# Side-chain preferences of a minibinder against a Butyricimonas DUF3168 protein

The target was a DUF3168 domain-containing protein from *Butyricimonas*, and the sequence used may represent one domain of it. Its binding site was a surface of β-strands and adjoining loops, with hydrophobic side chains flanked by charged ones. All structures and effects on binding described here were computed, and none was measured.

Target sequence: MRTEKAIAGIFNGVVNAYNMVSSVESLPYAVFQVSENPVSSKDGVYRYDCSVVINIVAGNFDECKDISDRVMKNLLSLREDDLSVTNLTGFGETDGDIYMRKIECLIIEFV

Starting 78-residue minibinder: SRPRLSDEELERLADALEAWFRRRVRRADSDEEAERLARIYLMELRRMWGQATEPRAQARIRRAREVVERVLAEWRRQ

In the starting model, Leu13, Leu17 and Trp20 of the binder's first helix lay against the target's strand bearing Ile108 and Phe110. The second helix faced the target's segment from Lys42 to Arg47. Each variant was made from the running best, initially this design, and compared with it.

## The helical scaffold and its contacts

The variant combining R12S and E44P was predicted to bind much more weakly. In the first helix, Arg12 had hydrogen-bonded to the backbone of the target's Val85. In the second, Glu44 had hydrogen-bonded to the target's Tyr46, rested against that ring and Phe110, and formed a salt bridge with Arg47. The variant could not be placed reliably on the target. Proline lacks the carboxylate and tends to disrupt helices, making it a plausible cause, but the two mutations were not separated.

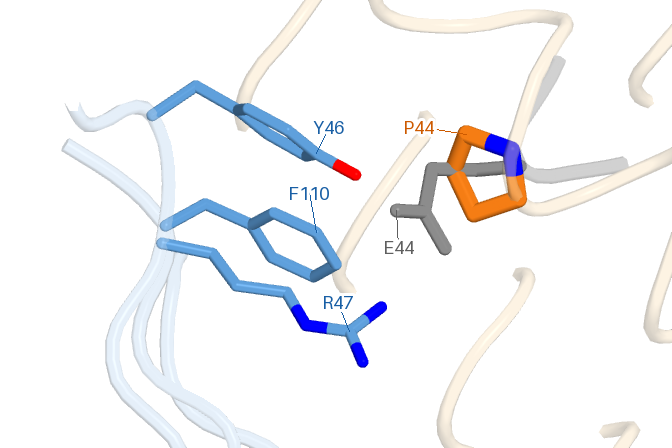
E44P near the target's Tyr46, Arg47 and Phe110, with the variant overlaid on the earlier pose (old side chain gray, new side chain orange, target residues blue). Each close-up shows one of several predicted models, with close polar atoms joined by dashes; the discussion ignores those that don't recur across predictions.

E69P left predicted binding essentially unchanged, and the starting design was retained. Neither glutamate nor proline at this position in the third helix made persistent contact with the target. The binder's Arg23 came near the target's like-charged Arg2, without evident consequence. Distance from the interface probably explained the tolerance, which says little about the stability of the binder itself.

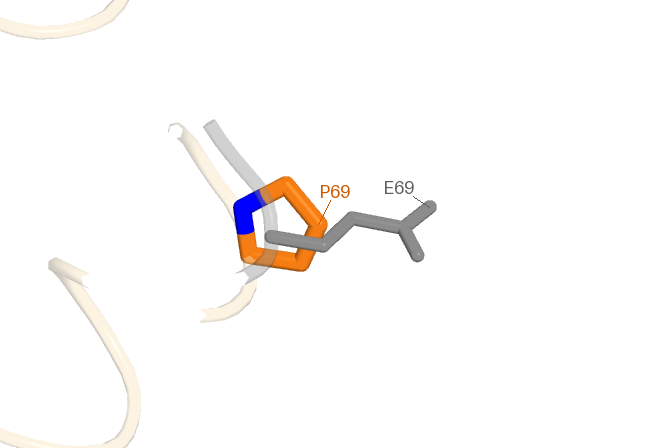
E69P, with no target residue close enough to be drawn.

R36E was predicted to strengthen binding greatly and became the running best. Arg36, in the second helix, had rested against the target's Asp43. Glutamate instead lay against Lys42, and the binder's Ile40 gained contact with Ser41. The charge reversal brought an acid close to Asp43, ordinarily unfavorable, but it may have better suited Lys42, which had also been near the binder's Arg39 in the starting model.

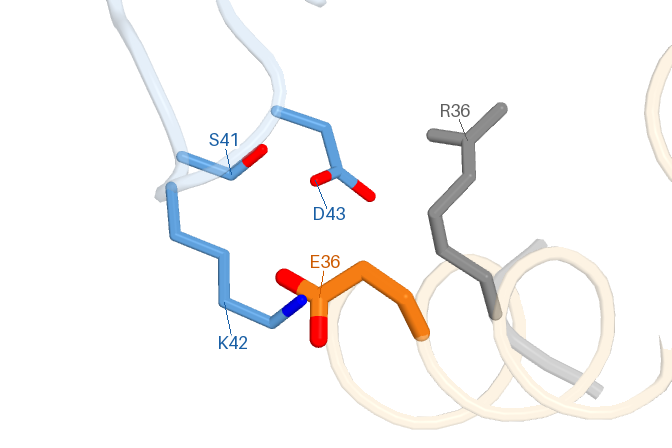
R36E beside the target's Ser41, Lys42 and Asp43.

## The Phe110 surface and its surroundings

With L13F and E44M together, predicted binding was much weaker. Leu13 had nestled against the target's Ile108 and Phe110 while its backbone hydrogen-bonded to Ser84, and Glu44 had engaged Tyr46 and Arg47. No dependable binding pose emerged for the variant. Phenylalanine added bulk and methionine removed a charge, and either could have contributed.

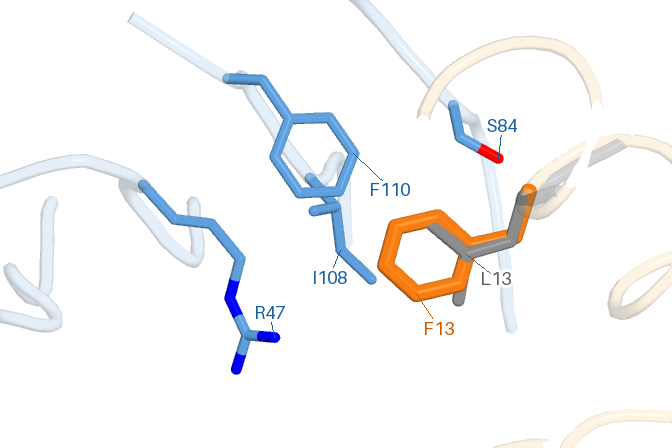
L13F overlaid on the earlier pose, near the target's Arg47, Ser84, Ile108 and Phe110.

R4K made no appreciable difference to predicted binding and was not kept. Both arginine and lysine, in the binder's N-terminal loop, only grazed the target's Asn87. The exchange preserved a long, positive side chain at a position that appeared to ask little of it.

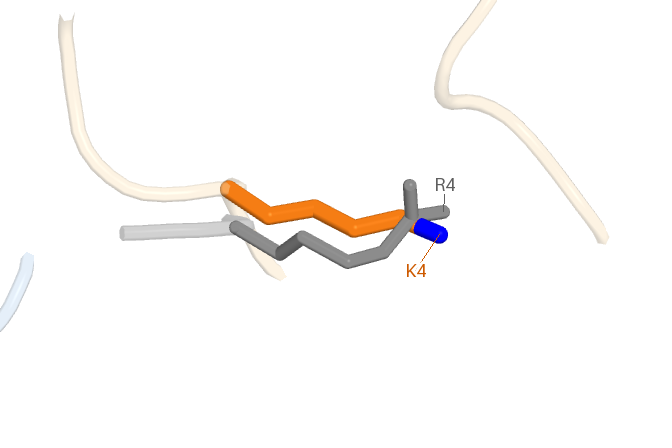
R4K, with no target residue near enough to be shown.

The variant carrying L13F and M48F was expected to be a much weaker binder. Phe13 still touched the target's Ile108 and Phe110, and it leaned on Ser84 without the former backbone hydrogen bond. The binder's Trp20 no longer packed against Val111, although Pro3 gained contact with Leu106. Position 48, in the second helix, had no lasting target contact with either residue. The larger ring at position 13 may have shifted the first helix, but an effect of Phe48 within the binder could not be excluded.

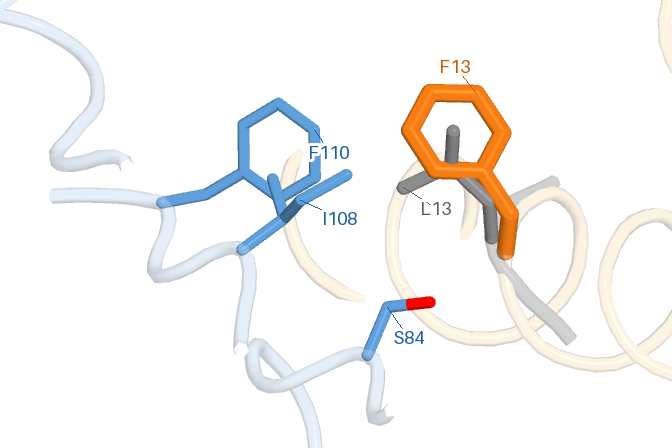
L13F with the target's Ser84, Ile108 and Phe110.

## The face from Arg79 to Ser84 and the neighboring strand

R23H and R47L together were predicted to strengthen binding, and both were carried forward. Arg23, in the first helix, had formed salt bridges with the target's Asp81 and Asp82, whereas histidine made no sustained contact. The binder's position 47, in the second helix, had none in either the running best or the variant.

Elsewhere, the binder's Arg12 exchanged its hydrogen bond to the Val85 backbone for contact with Arg79, and Pro3 met Leu106. Leu13 lost its backbone bond to Ser84, and Ala16 drew away from Phe110. These shifts did not clearly explain the gain, and neither mutation could be credited alone. The salt bridges were evidently dispensable in this combination.

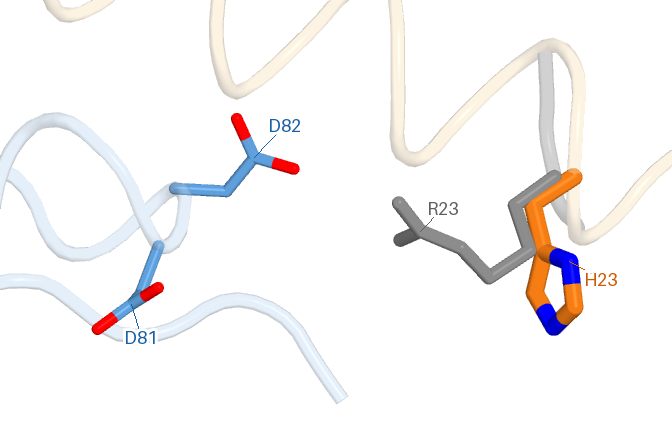
R23H and the target's Asp81 and Asp82.

L13R was predicted to weaken binding severely. Leucine had covered the target's Ile108 and Phe110, and with arginine the model found no convincing arrangement of the complex. Burying a charge against these nonpolar residues would be costly. Taken with the phenylalanine variants, this suggested that the position needed a hydrophobic side chain of moderate size.

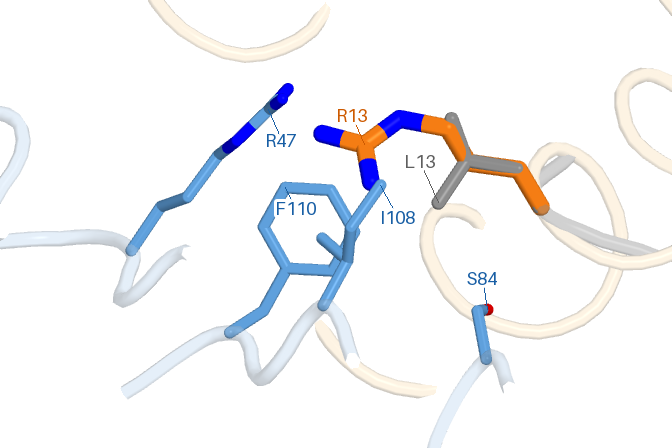
L13R superimposed on the earlier pose, with the target's Arg47, Ser84, Ile108 and Phe110.

The A16D variant was predicted to bind more weakly. Ala16, in the first helix, had only brushed the target's Asp82, Ser84 and Phe110. Aspartate hydrogen-bonded to both the side chain and backbone of Ser84, but also pressed against the like-charged Asp82. Repulsion, together with the cost of stripping water from a carboxylate, probably outweighed the new bonds.

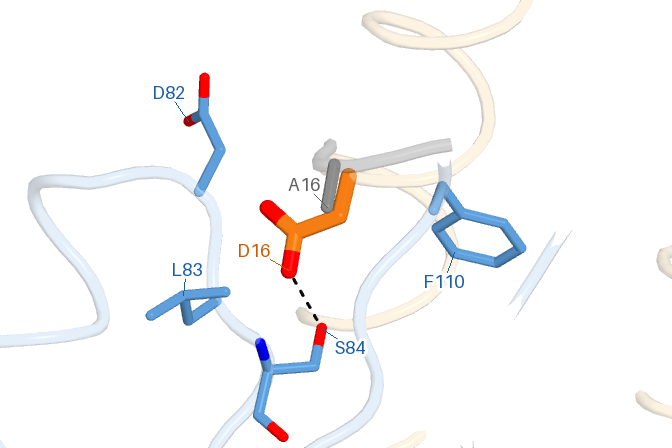
A16D among the target's Asp82, Leu83, Ser84 and Phe110.

## Polar contacts around the hydrophobic patch

Predicted binding was far weaker with E44R. Glutamate had supplied a hydrogen bond to the target's Tyr46, contact with Tyr46 and Phe110, and a salt bridge to Arg47. The arginine variant yielded no reliable pose, presumably because it set a positive charge opposite the target's Arg47. This single mutation supported a need for the acid, which the proline and methionine variants had also lacked.

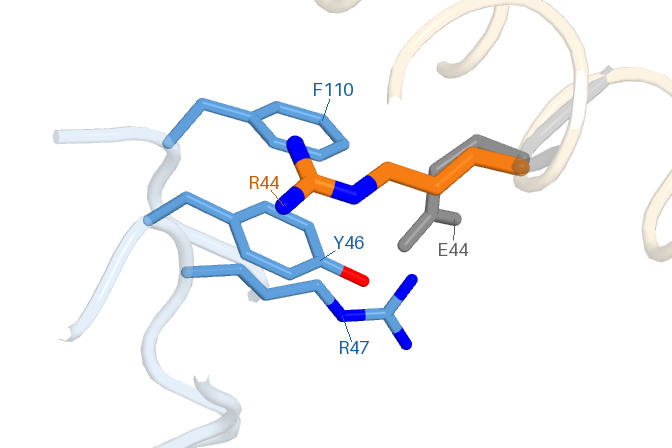
E44R overlaid on the earlier pose, beside the target's Tyr46, Arg47 and Phe110.

R24I was expected to give a much weaker binder. Arg24, in the first helix, had hydrogen-bonded to the backbone of Val111, the target's last residue in this sequence. Isoleucine's side chain cannot make such a bond, and the variant's position on the target was uncertain. Arginine may also have complemented the terminal carboxylate, a feature that would be absent here if the natural chain continues.

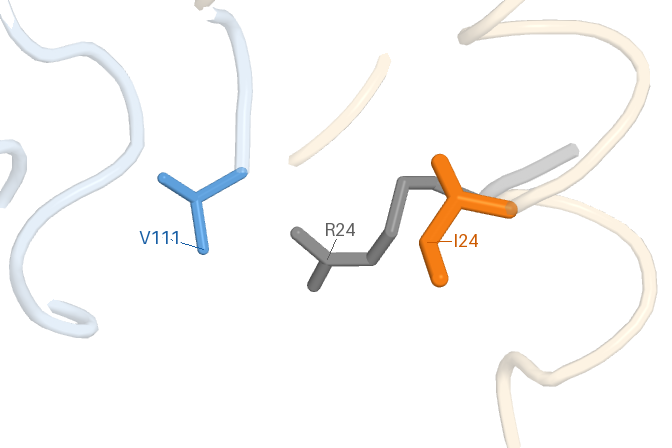
R24I laid onto the earlier pose, next to the target's Val111.

The R12H variant was predicted to bind more tightly and became the running best. Arg12 had lain against the target's Arg79, bringing positive charges together. Histidine kept that contact and added a hydrogen bond to Arg79, while the binder's Ala16 settled against Asp82. Being mostly neutral and able to accept a hydrogen bond, histidine probably relieved the repulsion while giving the target's arginine a partner.

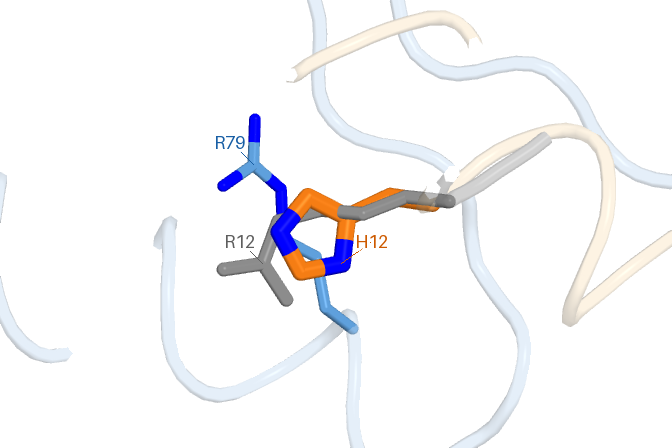
R12H against the target's Arg79.

R24L was predicted to weaken binding sharply. The hydrogen bond from Arg24 to the target's Val111 backbone was lost, and leucine found no stable contact in its place. The similar outcomes with leucine and isoleucine pointed to the loss of arginine's reach and polar tip, more than to the shape of either replacement.

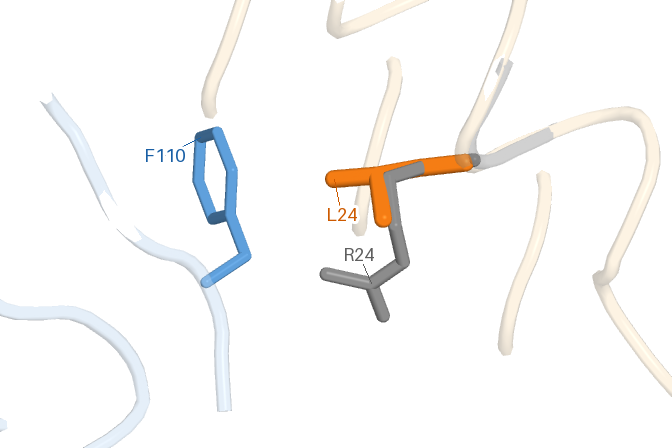
R24L near the target's Phe110, with the earlier binder overlaid on the new pose.

## The flanking loops and the end of the target chain

With L5E, predicted binding was weaker. Both leucine and glutamate in the binder's N-terminal loop rested on the target's Thr86. The binder's Pro3, however, lost contact with Leu106, while Leu13 gained contact with Ser84. A charged side chain may have seated the loop less well on the target's strands than a hydrophobic one.

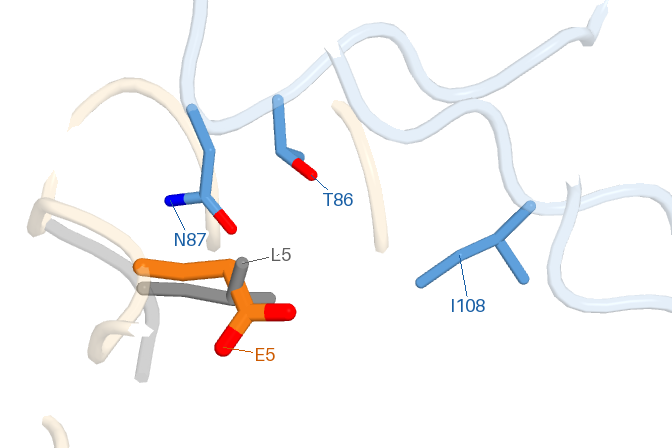
L5E with the target's Thr86, Asn87 and Ile108.

The E36Q variant was expected to be a weaker binder. Glu36 had lain against the target's Lys42, whereas glutamine only skimmed Ser41, Lys42 and Asp43. Because the two side chains are similar in size, the negative charge itself appeared useful despite the nearby Asp43. This agreed with the earlier advantage of glutamate over arginine.

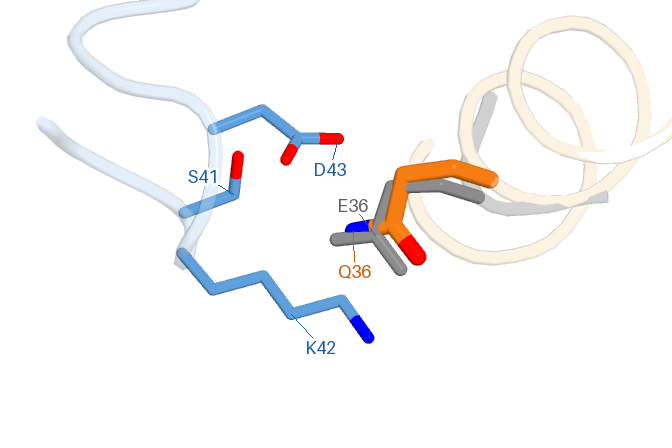
E36Q alongside the target's Ser41, Lys42 and Asp43.

L17W combined with W20K was predicted to bind much more weakly. Both original residues had rested against the target's Phe110, and Trp20 had also contacted Val111 and hydrogen-bonded to its backbone. The variant had no well-defined pose. Crowding at position 17 and replacement of an aromatic ring by a charge at position 20 were both plausible causes, but could not be distinguished.

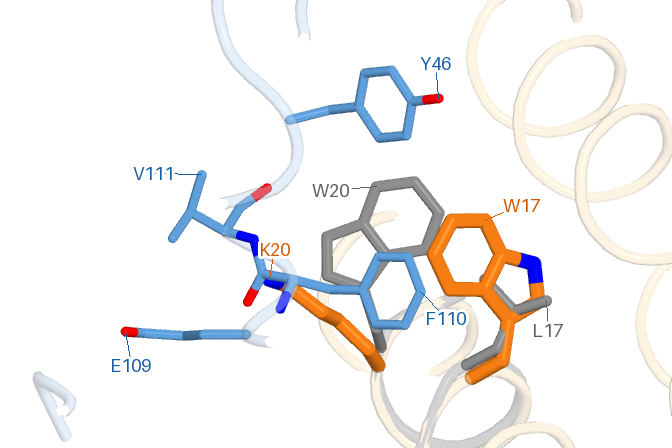
W20K and L17W overlaid on the earlier pose, near the target's Tyr46, Glu109, Phe110 and Val111.

## The interface as a whole

The best design overall carried R12H, R23H, R36E and R47L. It was predicted to bind much more tightly than the starting design, and its interface was modelled with confidence.

Final sequence: SRPRLSDEELEHLADALEAWFRHRVRRADSDEEAEELARIYLMELRLMWGQATEPRAQARIRRAREVVERVLAEWRRQ

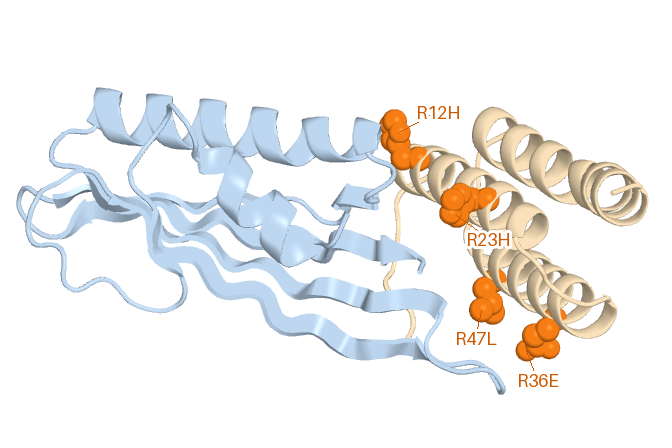
The final complex, with the target in pale blue, the binder in pale orange and the side chains that differ from the start as orange spheres.

The predictions favored a hydrophobic center, with the binder's Leu13, Leu17 and Trp20 covering the target's Phe110 and its neighbors, and Leu5 resting on Thr86. Around it, they favored specific polar partners: Glu44 for the target's Tyr46 and Arg47, Arg24 for the Val111 backbone, an acid at position 36 for Lys42, and histidine at position 12 for Arg79. Alanine was preferred to aspartate at position 16, beside the target's Asp82.

The changes to avoid, by these predictions, were a charge at position 5, 13 or 16, an aliphatic residue at 24, and loss of the acid at 36 or 44. Larger aromatic residues at 13 or 17 and lysine at 20 were also disfavored, although they were tested only alongside other mutations.